# Mutating a nanobody against a Burkholderiales lytic transglycosylase

The target is a lytic transglycosylase from Burkholderiales.

Target sequence: MDVTSFIALAAVCAPLVHASTARAIVSTESTFNPNAIGVVAGNLTRQPRNPQEALATARSLRDQKRNFSVGLAQINVSNLDRFGLSLEDGFDSCKNLQAMQAVLTECFDRAGPVDGSQGALRRALSCYYSGNFTTGFRHGYVDRVVSDARKTARAPP

Starting nanobody, numbered sequentially along the chain: DVQLVESGGGSVQAGGSLRLSCAASGRTSSIAITAWFRQAPGKEREFVVAINWSNGITSYADSVKGRFTISVDNAKDTVYLQMNSLKPEDTAVYYCAAIVLGRGGSDIKLYWGLGTQVTVSS

Here is the predicted structure of the unmutated complex.
Amino acid sequence: MDVTSFIALAAVCAPLVHASTARAIVSTESTFNPNAIGVVAGNLTRQPRNPQEALATARSLRDQKRNFSVGLAQINVSNLDRFGLSLEDGFDSCKNLQAMQAVLTECFDRAGPVDGSQGALRRALSCYYSGNFTTGFRHGYVDRVVSDARKTARAPP
Amino acid sequence: DVQLVESGGGSVQAGGSLRLSCAASGRTSSIAITAWFRQAPGKEREFVVAINWSNGITSYADSVKGRFTISVDNAKDTVYLQMNSLKPEDTAVYYCAAIVLGRGGSDIKLYWGLGTQVTVSS
């Protein structure tokens, strides 16, 4: 997905997430690939090349009861289930970003009041990554998202 | 395929108003999002506003919030941009863009209009 399409899509599919944050998360999670699949504790031989392959691969992983994440923002299957979303919905670019917004909003609420907006954002990013406020820091996820946000802040929209 | 035609551009004094139109034709039922971008001479194209056709959710660039309003007329397949309190820095070519999501929403197609010039004199 080109960045111009992403900017417009995120603006209306995840309007509660700051544009720079949405961009940094999706850059880090999938490099703007709406067909991306991430397997926990494993790797695919290769990434899906088209929507049909992505859906078939995800259905196979689900049948194997694997832990995996899908689409632009790498929405985990447990969050798809929790939100009543299908695998097909997880690869839908708008629904994927809506789910990203829902997870991140829950994470901001759980982070609670902290000094400075960057503190709340960093805790929410760790929560987005792992469901807790520590693993995203320990695994370097928070630093990767923040680094990507700083790089994109130098590029025009 | 989708075709987009902008109209309503022109010259206006600072503080004035203009209303841009973006008329869509072709497979208009497949349009998910319409957005306006603008490009000033010597600058890169920048995001102005977007609207989701199905639920009416809008998002505006900070530089135009409170001055610009987007709307859609589904019966005419036309998107409008009302531009009020215009400033010289709003001078640009304004482009309408339509985003079509393919089956399943993972296949994205972007269609552009030819653009319409807006000139704001001080």

Every structure and effect described here comes from computational prediction of the binding interface, not from measurement.

## I33V, G104Y and I108L

The first candidate changes I to V at position 33, G to Y at position 104 and I to L at position 108, and predicted affinity rises sharply. In CDR3, G104 only grazed the target's E88, F91 and D92, whereas Y104 rests against P51 and Q52. In CDR1, the smaller V33 keeps the contact with the target's V12 but gives up L9, which the binder's I99 now reaches. Position 108 touches the target's M1 with either side chain.

An aromatic ring suits a proline surface, so the tyrosine is a plausible contributor, but the mutations arrive together and none can take the credit alone. All three carry forward as the running best.

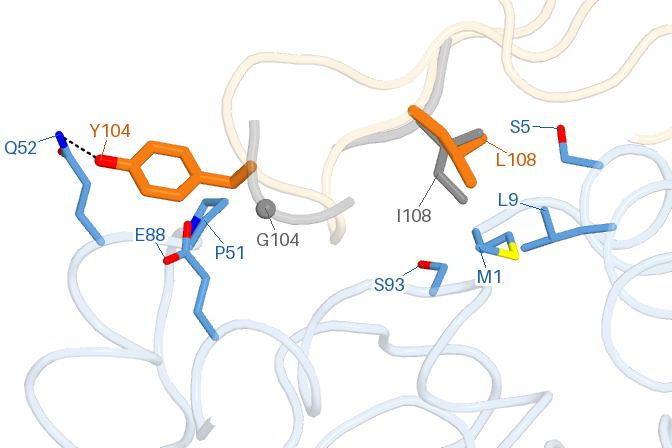
I108L and G104Y near target residues M1, L9, P51 and Q52, with old side chains in gray, new ones in orange and the target's residues in blue. Only one of the repeated predictions is pictured each time, with dashes for its possible hydrogen bonds; a bond that most other predictions lack is treated as absent in the text.

## A32L

Changing A to L at position 32 of CDR1 improves predicted binding. The alanine had no consistent contact with the target, while the leucine just reaches its L9 and C94. Meanwhile the binder's L108 leaves the target's M1. A longer nonpolar side chain may help cover this hydrophobic patch, though such light contacts do not fully explain the gain. L32 joins the running best.

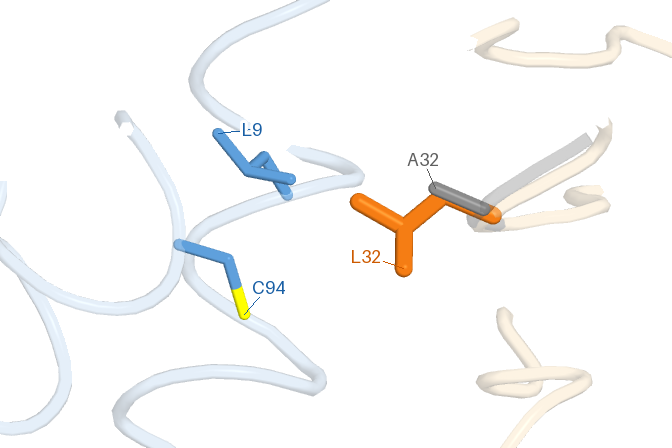
A32L with target residues L9 and C94.

## L101K

The mutation of L to K at position 101, in CDR3, is predicted to be beneficial. The leucine made no lasting contact, but the lysine forms a salt bridge with the target's D92. A long, positively charged side chain within reach of an aspartate is a natural match, and probably the source of the gain. K101 is kept, so the running best now has V33, L32, K101, Y104 and L108.

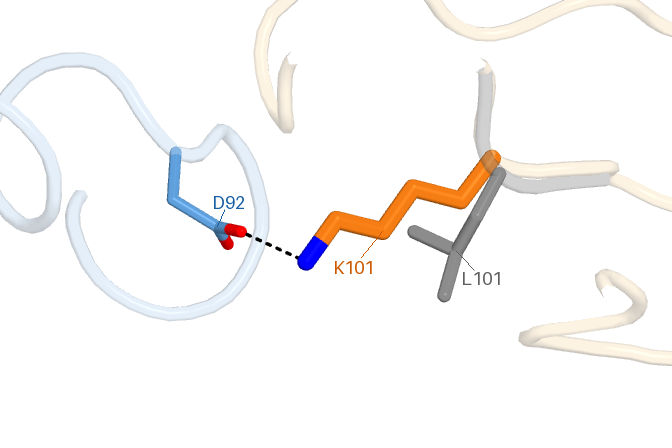
L101K with the target's D92.

## G105S

With G changed to S at position 105, predicted affinity falls. The glycine's backbone hydrogen bonds to the target's S93, including a direct link between the two main chains. The serine loses this bonding and leans against the target's D92, and the salt bridge from the binder's K101 disappears too.

Glycine allows close approaches and backbone angles that other residues resist, so even a small side chain may push this loop out of position. The running best keeps G105.

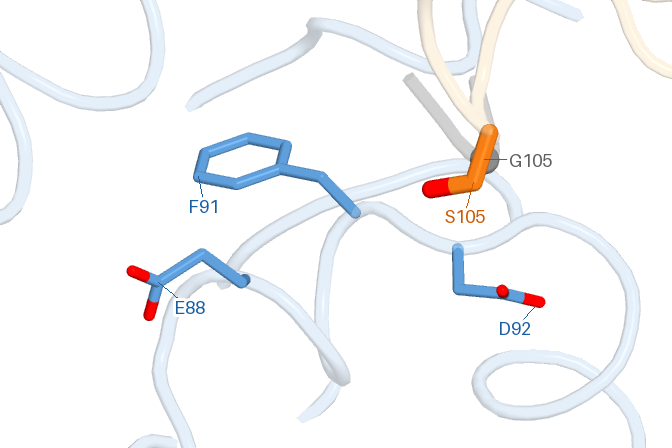
G105S with target residues E88, F91 and D92.

## N52S, G105Q and S106G

This candidate combines N to S at position 52, G to Q at position 105 and S to G at position 106, for a large predicted loss. In CDR2, position 52 still touches the target's V12. Q105 trades the S93 hydrogen bonds for one to the backbone of the target's E88, and lies against E88 and D92. S106 sat against the target's P34 and hydrogen bonded to N35, but a glycine there only skims the surface.

The binder also loses the K101 salt bridge and a contact that L108 now makes with the target's L9 in the running best. The damage seems to center on CDR3, though it cannot be divided among the mutations, and none is kept.

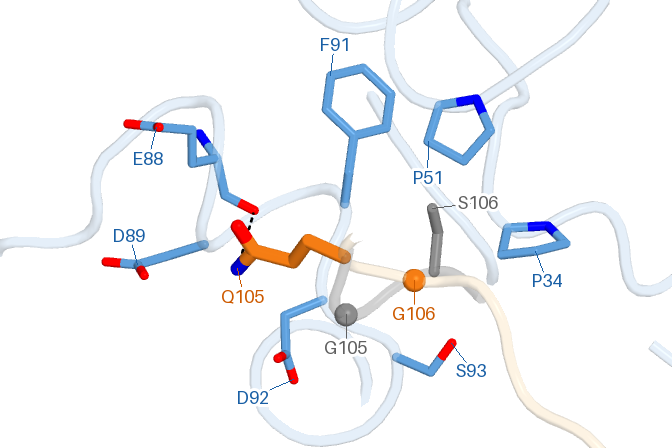
G105Q and S106G near target residues P34, E88, D92 and S93.

## S59N

Predicted binding is essentially unchanged by S to N at position 59. Both residues at this CDR2 position touch the target's A11 and hydrogen bond to its backbone. One small polar side chain appears to stand in for the other, and the running best stays with serine.

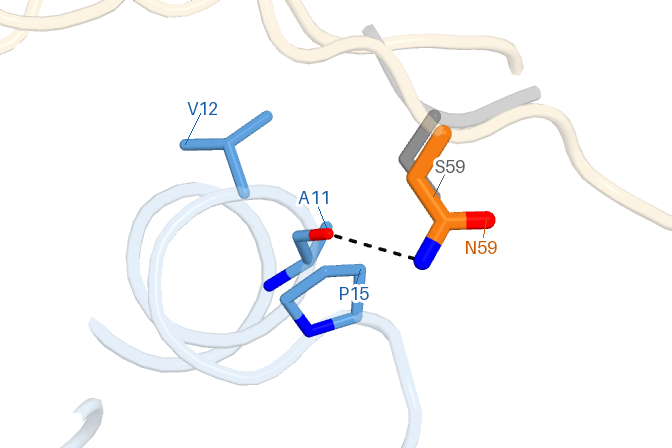
S59N with target residues A11, V12 and P15.

## Y104D

Replacing Y with D at position 104 is predicted to be deleterious. The tyrosine covered the target's P51 and Q52, while the short, charged aspartate only brushes Q52. The binder's D107 moves against P51, but G105 loses its hydrogen bonds to the target's S93, and K101 loses its salt bridge.

This suggests that the ring both supplies contact surface and helps hold the neighboring loop in place. Y104 stays.

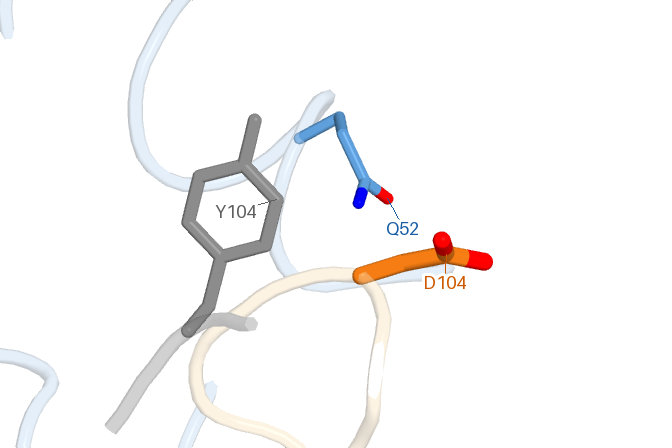
Y104D with the target's Q52, the old binder overlaid on the new pose.

## L108A

The candidate with L to A at position 108 ranks worse than the running best. The leucine meets the target's L9, a good pairing of nonpolar side chains, and alanine seems too short to keep any regular contact. The binder's G105 also loses part of its hydrogen bonding to the target's S93, although the link between main chains survives. The leucine is retained.

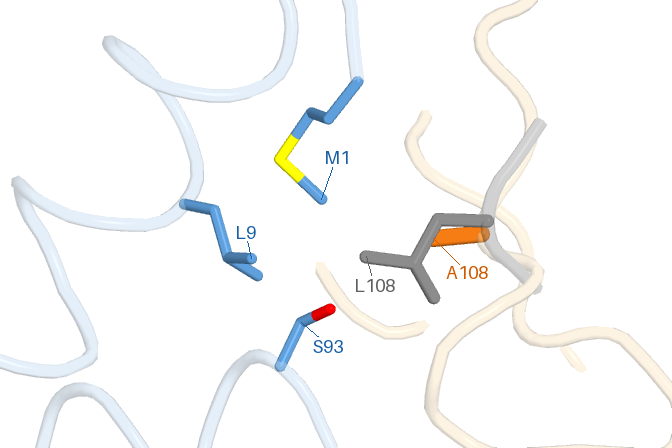
L108A with target residues M1, L9 and S93.

## L32Q, V33S and A50L

Here L becomes Q at position 32, V becomes S at position 33 and A becomes L at position 50, and the candidate ranks far worse. The prediction cannot place this nanobody reliably, so there are no new contacts to read.

In the running best, L32 lies close to the target's L9 and C94, V33 touches V12, and A50 in CDR2 lightly meets A8 and V12. Polar residues may suit this hydrophobic surface poorly, and a leucine at 50 may crowd it, but both ideas are conjecture. The candidate is dropped.

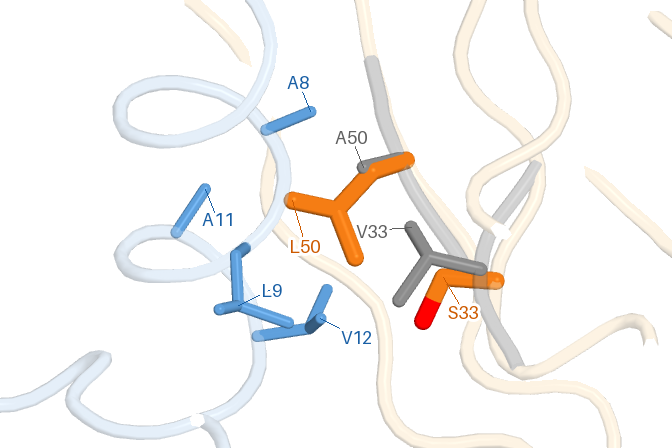
V33S and A50L with target residues A8, L9, A11 and V12, the variant overlaid on the earlier design's pose.

## S59G

Going from S to G at position 59 is predicted to be about neutral. The serine's hydrogen bond to the backbone of the target's A11 disappears, leaving only faint contact with A11 and V12. Nearby, the binder's F47 picks up the target's A8 as I99 lets go of it.

Since asparagine and glycine are both tolerated, this hydrogen bond seems to contribute little. The running best is unchanged.

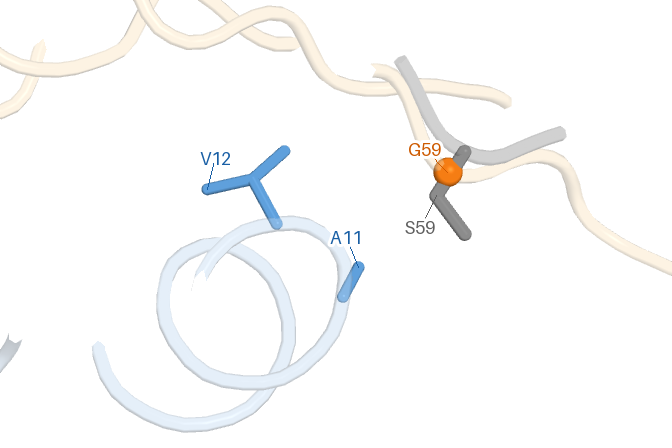
S59G with target residues A11 and V12.

## Y104R, G105L and L108I

Predicted affinity falls steeply with Y to R at position 104, G to L at position 105 and L to I at position 108. The arginine hardly reaches the target's Q52 and leaves P51. L105 finds the target's L55, E88 and F91 but gives up the hydrogen bonds to S93, and I108 touches M1 instead of L9.

The new nonpolar contacts apparently do not make up for what is lost. Individual effects cannot be separated, and all three mutations are discarded.

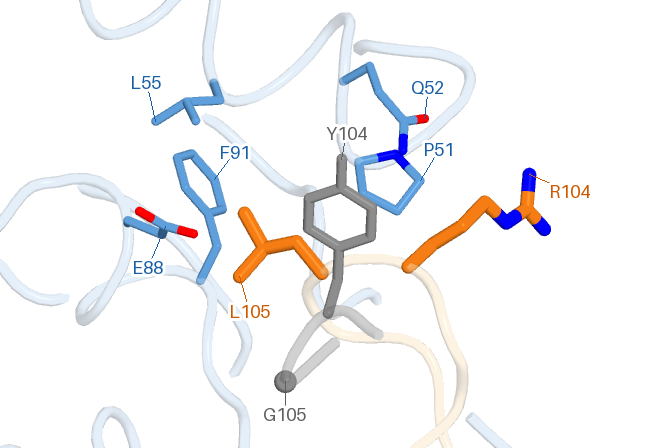
G105L and Y104R with target residues P51, Q52, L55, E88 and F91, the old binder overlaid on the new pose.

## I57P, Y104E and D107G

Mutating I to P at position 57, Y to E at position 104 and D to G at position 107 gives a large predicted loss. No trustworthy binding arrangement emerges, so contacts cannot pin down the cause.

In the running best, I57 of CDR2 rests on the target's V12, Y104 covers P51 and Q52, and D107 grazes P51. The candidate replaces two bulky contact residues, and the proline and glycine could also alter loop shapes. Nothing carries forward.

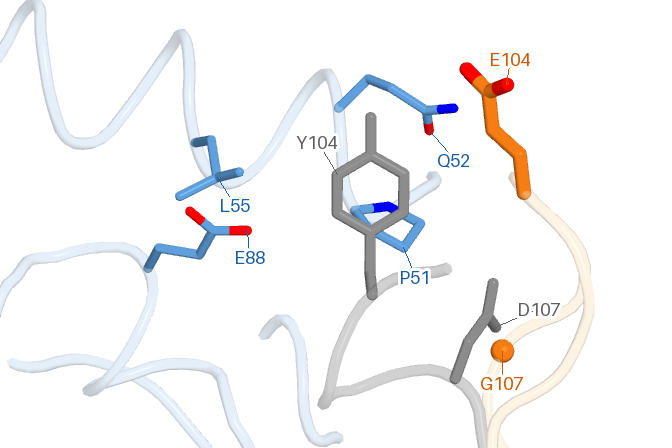
Y104E and D107G with target residues P51, Q52, L55 and E88, the variant overlaid on the earlier design's pose.

## I99V, G105H and L108M

With I to V at position 99, G to H at position 105 and L to M at position 108, predicted binding is greatly reduced. I99, in CDR3, sat against S5, A8 and L9 on the target's first helix, while the shorter valine only skims S5 and A8. The binder's framework residue F37 loses A8 as well. H105 touches and hydrogen bonds to the target's D92 in place of S93, and M108 contacts M1 and S93 rather than L9.

Both the helix contacts and the loop's hydrogen bonding are disturbed, and either could matter. The running best stands.

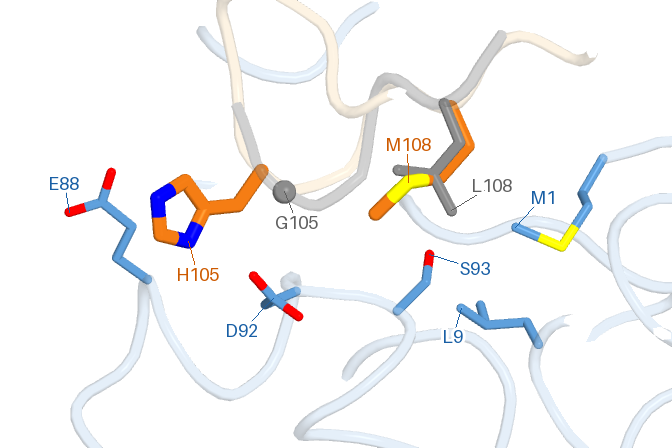
G105H and L108M with target residues M1, L9, E88, D92 and S93.

## Y104K

A change from Y to K at position 104 lowers predicted affinity. The lysine makes only glancing contact with the target's P51 and Q52, and G105 again loses its hydrogen bonds to S93. A new contact between the binder's E46 and the target's P157 does not compensate.

Aspartate and lysine each rank below tyrosine despite their opposite charges, which suggests that the site favors the ring's broad surface over a charge of either sign. Tyrosine remains in the running best.

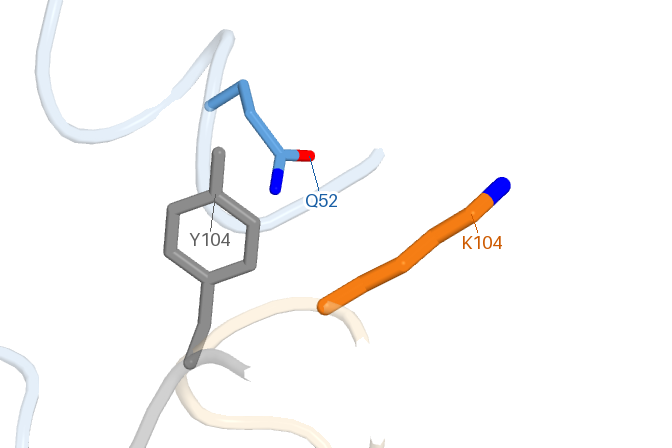
Y104K with the target's Q52, the old binder overlaid on the new pose.

## I99P

Swapping I for P at position 99 is predicted to be strongly deleterious. Of the isoleucine's contacts with the target's S5, A8 and L9, only a slight touch of S5 remains, and the binder's F37 also parts from A8.

Proline has less reach and constrains the backbone, so it may both uncover the helix and distort the base of CDR3. Valine lost much the same contacts, which hints that reach matters. I99 is kept.

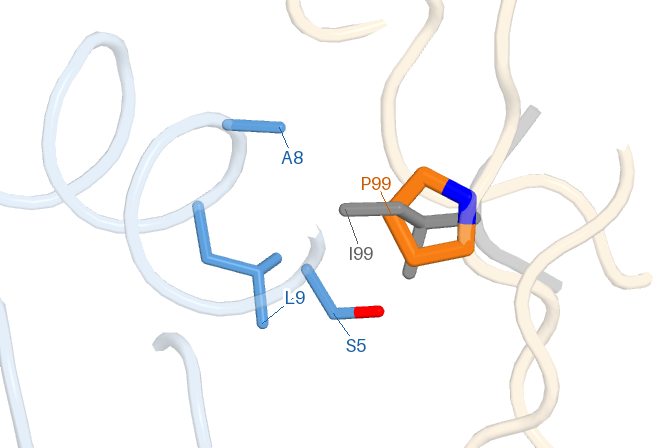
I99P with target residues S5, A8 and L9.

## Y104G, S106P and D107K

This candidate has Y to G at position 104, S to P at position 106 and D to K at position 107, and it ranks far worse. G104 makes a backbone hydrogen bond to the target's Q52 but has no ring to cover P51. P106 loses the serine's contacts with the target's P34 and N35, and K107, like the aspartate, only brushes P51.

The unchanged G105 loses its hydrogen bonds to S93, so its neighbors probably help to position it. These mutations are not kept.

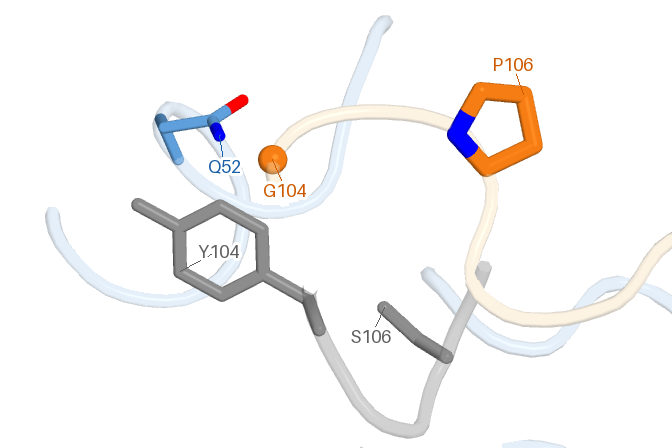
S106P and Y104G with the target's Q52, the old binder overlaid on the new pose.

## The best design and what the target favors

The best design overall is the third candidate, carrying A32L, I33V, L101K, G104Y and I108L. It ranks far better than the starting nanobody, and its interface is predicted with confidence.

Final sequence: DVQLVESGGGSVQAGGSLRLSCAASGRTSSILVTAWFRQAPGKEREFVVAINWSNGITSYADSVKGRFTISVDNAKDTVYLQMNSLKPEDTAVYYCAAIVKGRYGSDLKLYWGLGTQVTVSS

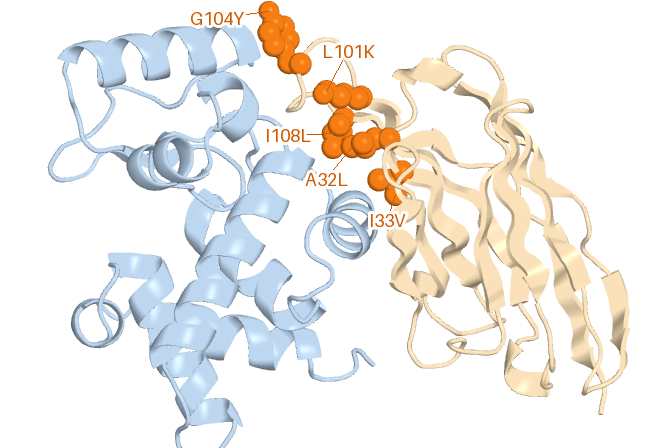
The final complex, with the target in pale blue, the binder in pale orange and the side chains that differ from the start as orange spheres.

Along the target's first helix, the predictions favor nonpolar side chains with enough reach. The binder's I99 covers S5, A8 and L9, and L108 also meets L9; proline at 99 and alanine at 108 each reduce predicted binding. Leucine is preferred to alanine at 32. The binder's V33, N52 and I57 surround the target's V12, while F37, F47, L110 and W112 cover T4, I7, A8 and A11 between them, though none of these was tested alone. Position 59 is permissive, accepting serine, asparagine or glycine.

In the middle of CDR3, the predictions favor lysine at 101 to pair with the target's D92, tyrosine at 104 against P51 and Q52, and glycine at 105 for backbone hydrogen bonding to S93. Serine at 106 adds contacts with P34 and N35, although it was only ever replaced alongside other residues. The changes to avoid are a charged residue at 104, a side chain at 105, and shorter residues at 99 or 108.